# Substitutions in a minibinder against an HTH arsR-type domain-containing protein

The target was an HTH arsR-type domain-containing protein.

Target sequence: MPGELPHPERSDIQLTDVLFALSDPERLAITRQLADGPLDMAECHATDPNLPKSTKSHFMKVLREAGVIRNEPNGRRRILTLRRDDLDALFPGLLDSVLRD

Starting binder sequence: SMFRFVKNVMKEFDKLIRDLEKEIKEEDDDDEREKLRRLRKRARENRKILKRMLRRAAREEGIELSDDDD

A model of the two together, with the target as the first chain:
């Protein structure tokens, strides 16, 4: 389908990839915003509100390919969601530990 | 740093495993107890992966591991 991006299946998500993806402070901040529910790509901001679009796109790609988020089209928009059910099933306690503030 | 991040996650997994051990001892329902045992097994397996990641990060960052990092 045009507009769809690849996402790993639950069984392909590796703890090492998830931790690498979340180890960057900006990617962790993005992930924390999604803990409260889905967001439009344009509404999701790292701690730096002036982050270049290309850098933000790269961060989203790293998070998506690790299995931390979904990035799916909804009309002309891109909707981001945290893959909480997958990550909680695979790695109980992980999200709670990294999303604590 | 990757080392600090993984070390903090490992500490939380150690707490999780300890809490699960207590809950397993206190749970009277066989089905619920079995679910808790499966969670504990999963947490222990993931802790082994975290330990390997911690050792790799220590090596890459030039950090000497203490006995408590095991």
């Amino acid at each position: 389908m045009p507009g769809e991006l690849p996402h790993p299946e639950r069984s392909d998500i590796q703890l090492t990839d998830v931790l690498f993806a979340l180890s960057d402070p900006e990617r962790l901040a993005i992930t924390r915003q999604l803990a409260d529910g889905p967001l439009d790509m344009a509404e999701c901001h790292a701690t730096d509100p002036n982050l270049p679009k290309s850098t933000k796109s790269h961060f989203m790609k790293v998070l998506r390919e690790a299995g931390v988020i979904r990035n799916e089209p909804n009309g002309r928009r891109r909707i981001l969601t945290l893959r909480r059910d997958d990550l909680d099933a695979l790695f109980p306690g992980l999200l709670d530990s990294v999303l604590r503030d | 740093s990757m080392f600090r991040f993984v070390k903090n996650v490992m500490k939380e997994f150690d707490k999780l495993i300890r809490d699960l051990e207590k809950e397993i001892k206190e749970e009277d329902d066989d089905d619920e107890r079995e679910k808790l045992r499966r969670l504990r097994k999963r947490a222990r397996e993931n802790r082994k992966i975290l330990k390997r990641m911690l050792r790799r990060a220590a090596r890459e960052e030039g950090i000497e591991l203490s006995d408590d990092d095991d």

All structures and binding outcomes described here were predicted by computation, and none was measured.

1. The first variant placed threonine at binder position 43, in the second helix, where the original alanine had no steady contact with the target. According to the prediction, the substitution made the binder better at holding the target, and the variant became the incumbent, the design to beat. Thr43 just grazed the target's loop residue Pro92. A modest increase in size may have helped fill the edge of the interface, although so light a contact explained little.

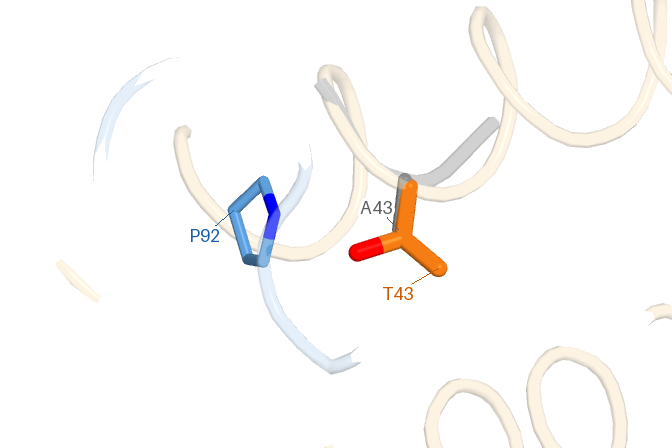
Threonine in place of Ala43 near Pro92, with the old side chain in gray, the new one in orange and the target in blue. The close-ups each come from a single predicted structure, whose polar contacts are dashed; the text counts only contacts that most of the models share.

2. Tyrosine was tried in place of the binder's Asn46, a second-helix residue that packed against the target's Leu15 and hydrogen-bonded to the backbone of its Leu90. The substitution made predicted binding far weaker, and asparagine stayed. No reliable bound arrangement emerged. The likely reason was that tyrosine could not reproduce the short amide's combination of close packing and backbone recognition.

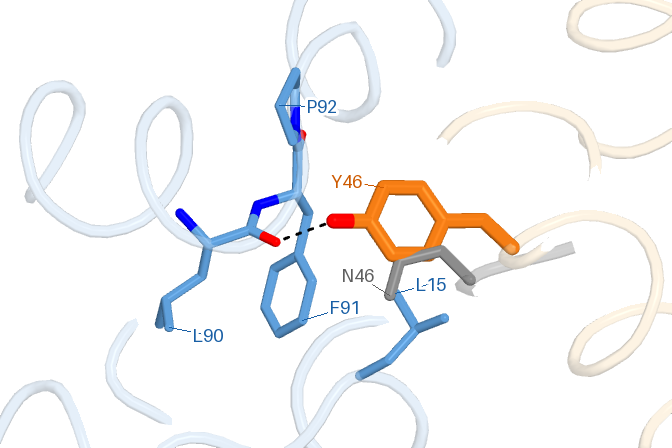
Tyrosine in place of Asn46, with target residues Leu15, Leu90, Phe91 and Pro92.

3. In the binder's first helix, phenylalanine replaced Val9, which lightly brushed the target's Leu19, Leu94 and Val98. Carrying this substitution, the binder was expected to attach much less firmly, so valine was retained. The model could not place the variant with confidence. Although the surroundings were hydrophobic, the space between the chains was probably too shallow for an aromatic ring.

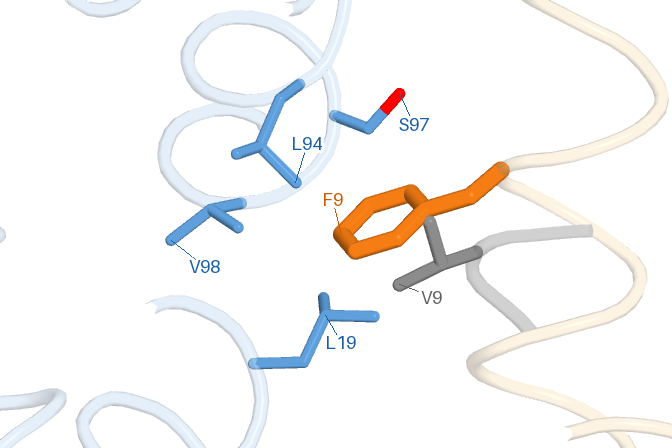
Phenylalanine in place of Val9, with target residues Leu19, Leu94, Ser97 and Val98.

4. Alanine in place of the binder's Asn46 cut the side chain that met the target's Leu15 and Leu90 down to a methyl group. The variant was dropped, being predicted to bind far worse. Its position on the target was uncertain. Since a small residue fared as poorly as a large one, crowding alone was an unlikely explanation, and the amide's hydrogen bond appeared important.

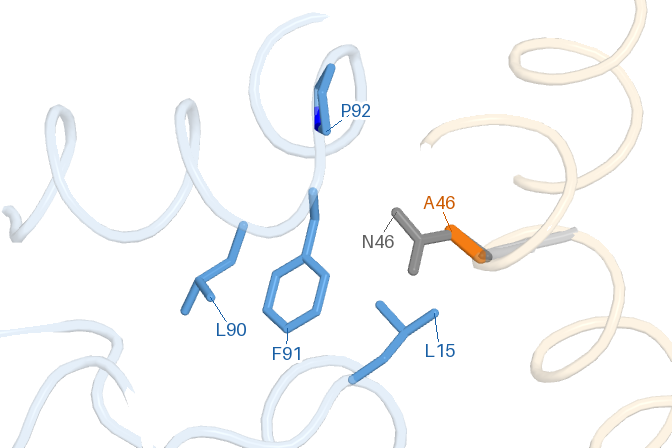
Alanine in place of Asn46, superimposed on the earlier design's pose, with target residues Leu15, Leu90, Phe91 and Pro92.

5. Tryptophan was substituted for Leu50, which extended from the binder's second helix to rest on the target's Leu15 and Leu19. Against the incumbent, the predicted advantage lay heavily with the incumbent's leucine, which remained. The variant yielded no trustworthy complex. A broad, rigid indole presumably could not settle into a site fitted to leucine, despite being largely nonpolar itself.

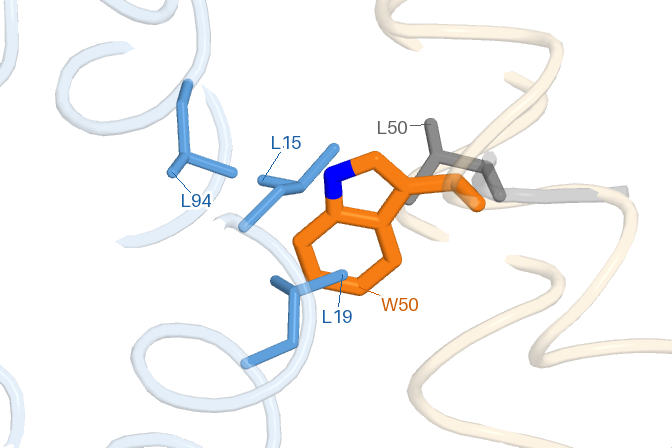
Tryptophan in place of Leu50, overlaid on the earlier design's pose, with target residues Leu15, Leu19 and Leu94.

6. The next variant had tryptophan in place of Phe13, a residue of the binder's first helix that lay against the target's Leu94. By the prediction, it was much worse at holding the target and was set aside. No well-defined binding geometry was found. Aromatic character was evidently not enough, and the larger ring system may have kept the helix from approaching closely.

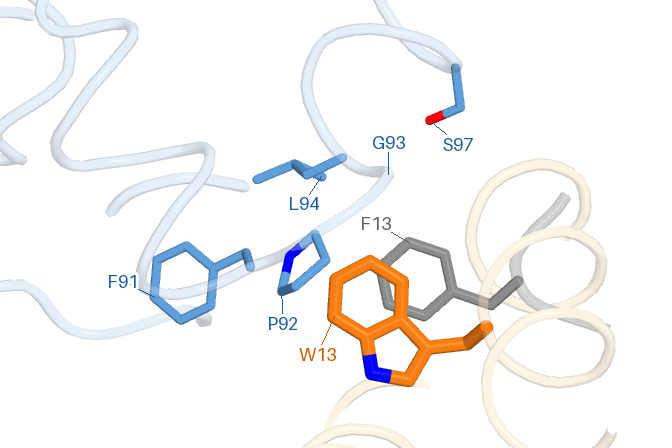
Tryptophan in place of Phe13, with target residues Phe91, Pro92, Gly93, Leu94 and Ser97.

7. Phenylalanine was put in place of the binder's Asn46, the residue that bridged the target's Leu15 side chain and Leu90 backbone. This made computed binding far weaker, and the incumbent stood. Again the complex could not be modelled reliably. Tyrosine, alanine and phenylalanine all lacked the amide, which suggested that the position needed a polar group at the right distance from the backbone.

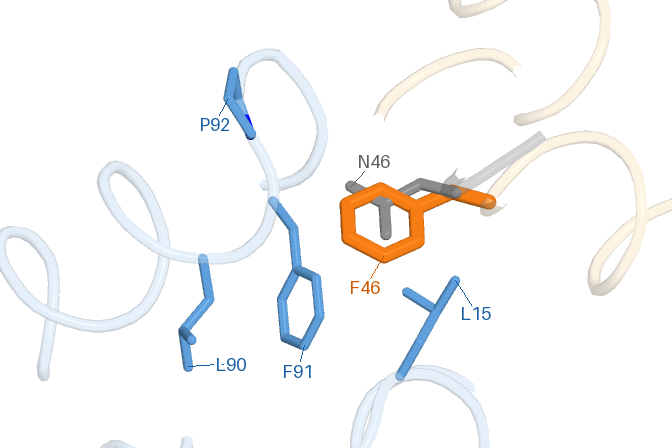
Phenylalanine in place of Asn46, with target residues Leu15, Leu90, Phe91 and Pro92.

8. Tyrosine replaced the binder's Thr43, which made only glancing contact with the target's Pro92. With tyrosine, the binder was predicted to attach less firmly, and threonine was kept. The ring packed on Pro92 and Gly93, while the binder's Val9, Phe13 and Leu16 gained packing on the target's Val98, Ser97 and Gly93, respectively. However, Asn46 lost its hydrogen bond to Leu90, and both Asn46 and Leu50 came away from Leu15. The ring seemed to have shifted the binder, trading central interactions for less valuable ones.

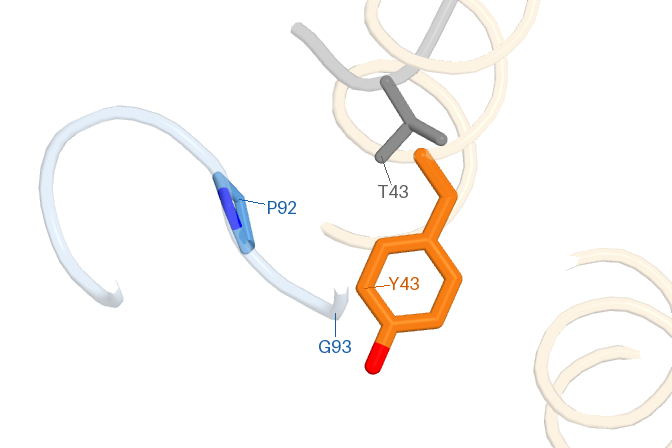
Tyrosine in place of Thr43, with target residues Pro92 and Gly93.

9. Valine in place of the binder's Leu50 shortened the side chain that rested on the target's Leu15 and Leu19. This variant was discarded, as its predicted binding was far poorer. It had no dependable docked structure. Valine probably fell short of the target's leucines, and its branching near the backbone is less favorable in a helix. Taken with the tryptophan result, this pointed to a narrow requirement for size and shape.

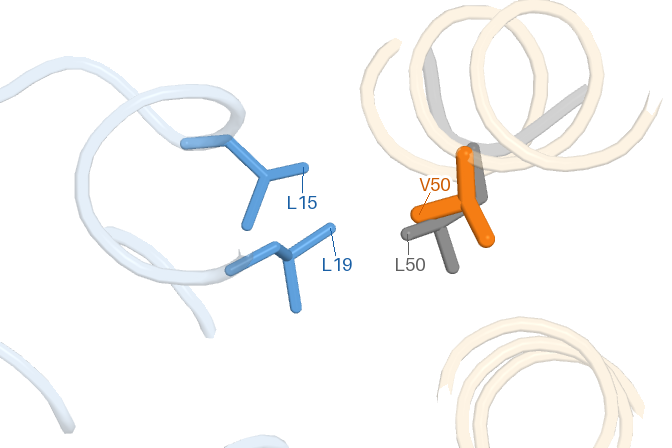
Valine in place of Leu50, with target residues Leu15 and Leu19.

10. Proline was introduced in place of Met53, which packed from the binder's second helix onto the target's Thr16 and Leu19. The computed comparison favored the incumbent by a wide margin, so methionine stayed. How the variant would sit on the target was unresolved. Proline lacks the backbone hydrogen needed within a helix, as well as methionine's reach, so distortion and lost packing could both have contributed.

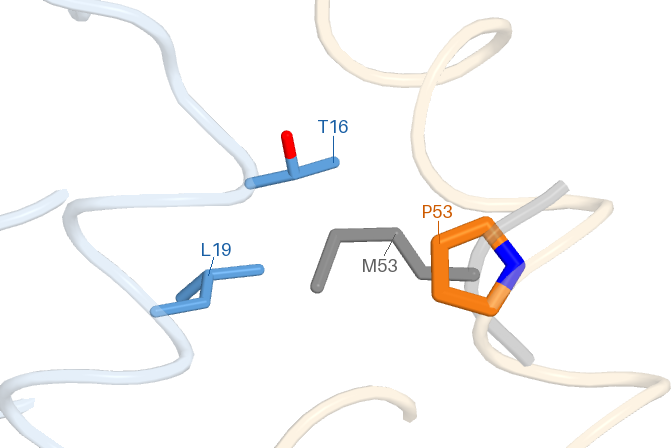
Proline in place of Met53, with target residues Thr16 and Leu19.

11. Lysine replaced Arg44, a residue of the binder's second helix with no lasting target contact. According to the prediction, the binder was essentially no better or worse at holding the target, and the substitution was not carried forward. Lys44 likewise stayed clear of the target. Exchanging positively charged residues outside the interface presumably left recognition undisturbed.

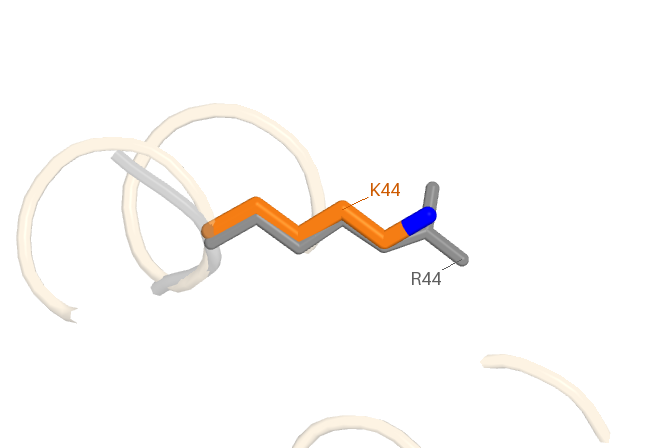
Lysine in place of Arg44, with no target residue near enough to be drawn.

12. Arginine was tried in place of the binder's Leu50, the partner of the target's Leu15 and Leu19. It made modelled binding far weaker and was rejected. No convincing bound structure was obtained. Burying a charged group among leucines would be costly, and arginine also differs from leucine in shape. All the replacements at this position were consistent with a need for a medium-sized aliphatic side chain.

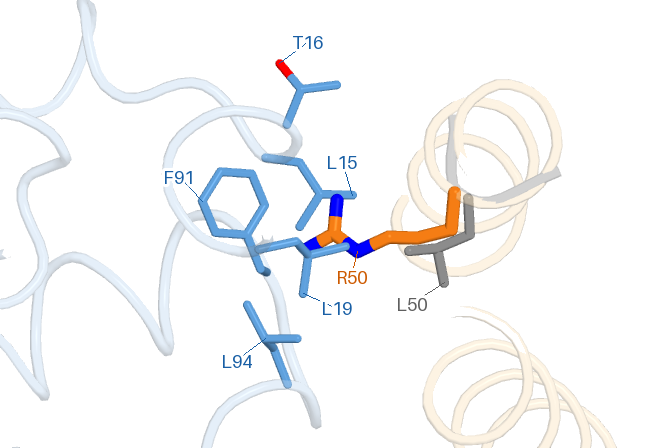
Arginine in place of Leu50, laid onto the earlier design's pose, with target residues Leu15, Thr16, Leu19, Phe91 and Leu94.

13. Isoleucine took the place of Leu39, which packed from the binder's second helix against the target's Pro92. Carrying isoleucine, the binder was predicted to attach much more firmly, and this variant became the incumbent. Ile39 kept the Pro92 contact, while the binder's Leu16 now also packed on Pro92 and its Arg42 on the target's Leu90. As the two side chains are isomers, the gain probably arose from shape, with the relocated branch letting both helices settle around the target's loop.

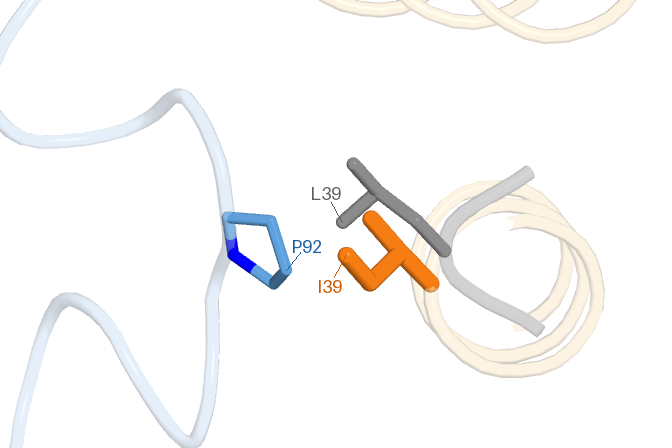
Isoleucine in place of Leu39, with target residue Pro92.

14. Aspartate was substituted for Glu60, which lay in the binder's second helix without any persistent target contact. The variant brought neither clear gain nor clear loss in predicted binding, and glutamate remained. Asp60 made no steady contact either. Shortening an acidic side chain so far from the target apparently mattered little.

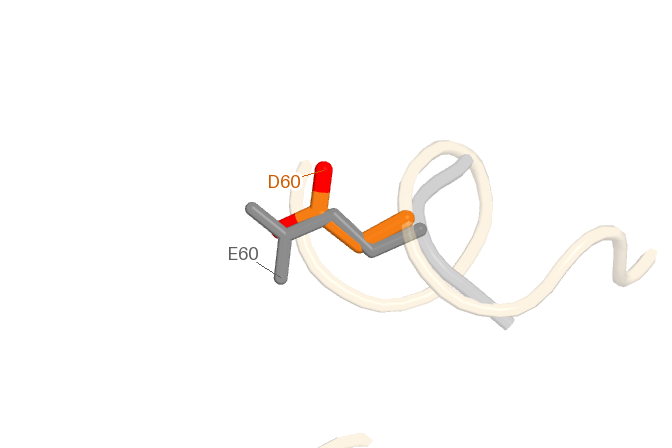
Aspartate in place of Glu60, with no target residue within drawing range.

15. Aspartate replaced Glu12 in the binder's first helix, where the glutamate packed on the target's Ser97 and formed a salt bridge with its Arg100. Against the incumbent, the predicted advantage went to the variant, which succeeded it. Asp12 preserved both interactions and added a hydrogen bond to Ser97. The shorter side chain seemed to hold its carboxylate where it could serve the serine and the arginine together.

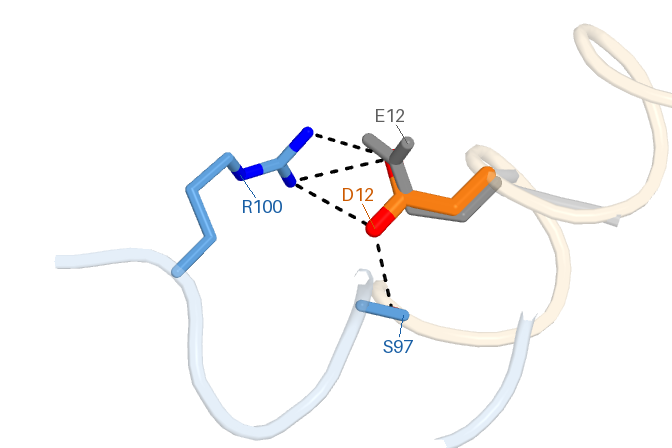
Aspartate in place of Glu12, with target residues Ser97 and Arg100.

16. Leucine was put in place of Phe5, which reached from the binder's first helix to the target's Leu19, Leu22, Ser23 and Val98. The prediction left the binder about equally good at holding the target, and phenylalanine was retained. Leu5 lost Val98 but kept the other contacts, while the binder's Val9 came to pack on the target's Leu94. These changes may have offset each other, suggesting that this site did not require a ring.

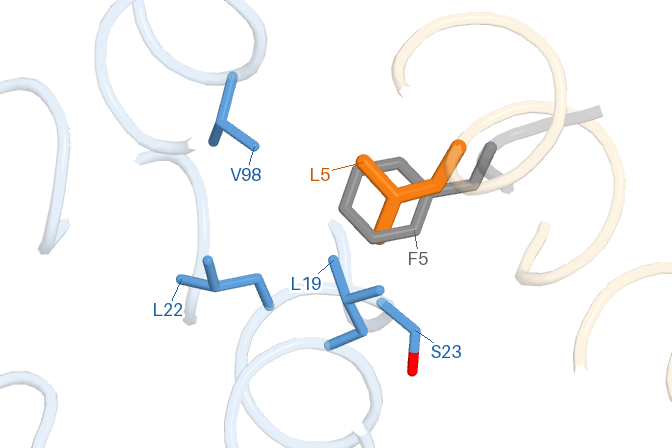
Leucine in place of Phe5, with target residues Leu19, Leu22, Ser23 and Val98.

17. Valine replaced Leu16, which in the incumbent packed from the binder's first helix onto the target's Pro92. The substitution made predicted binding weaker, and leucine stayed. Val16 no longer packed on the proline and only skimmed the target's Gly93. The shorter side chain probably lacked the reach to cover the loop.

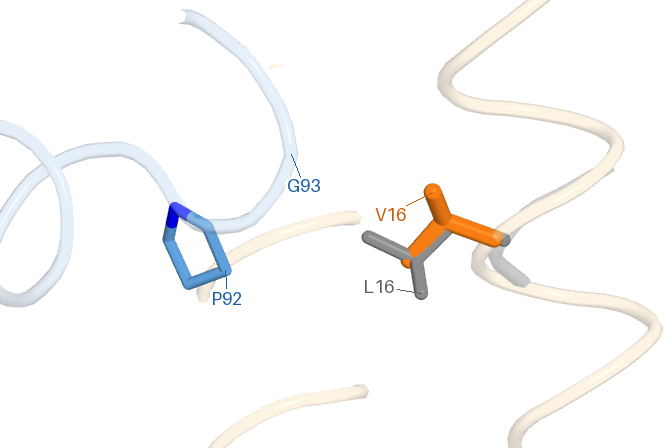
Valine in place of Leu16, with target residues Pro92 and Gly93.

The best design overall was variant 15, which carried aspartate in place of Glu12, isoleucine in place of Leu39 and threonine in place of Ala43. It was predicted to bind far better than the starting design, through a confidently modelled interface.

Final binder sequence: SMFRFVKNVMKDFDKLIRDLEKEIKEEDDDDEREKLRRIRKRTRENRKILKRMLRRAAREEGIELSDDDD

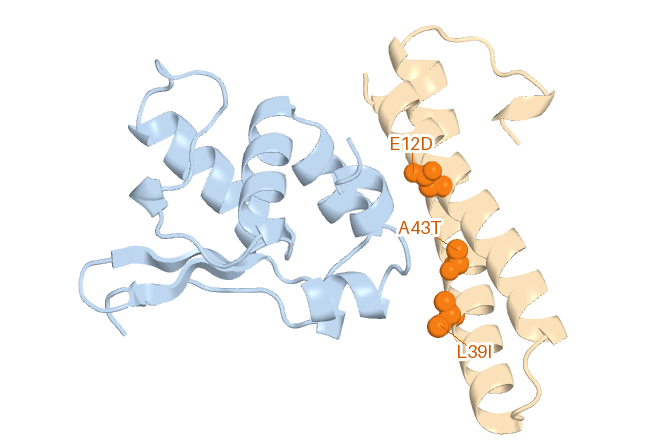
The final complex, with the target in pale blue, the binder in pale orange and the side chains that differ from the start as orange spheres.

The predictions favored a binder that covered the target's hydrophobic helical surface with closely fitted side chains. In the final model, binder residues Ile49 and Leu50 lay on Leu15, Met53 on Thr16 and Leu19, and Phe13 on Gly93 and Leu94. Met2 met Phe20 and Ser23, and position 5 accepted either phenylalanine or leucine beside Leu19 and Leu22. Around the target's Pro92, the preferred binder residues were isoleucine at 39, the longer leucine rather than valine at 16, and a modest threonine at 43, with Arg42 packing alongside.

Polar groups were favored where they had specific partners: the amide of binder Asn46 for the target's Leu90 backbone, and the short carboxylate of binder Asp12 for its Ser97 and Arg100. Conservative exchanges at binder positions 44 and 60, outside the interface, offered nothing. The predictions argued against larger aromatic residues at positions 9, 13, 43, 46 and 50, against shortening Leu16, Asn46 or Leu50, and against a positive charge at 50 or proline at 53. Each predicted gain came from a small adjustment of length or branching that left the Asn46 hydrogen bond and the packing on Leu15 intact.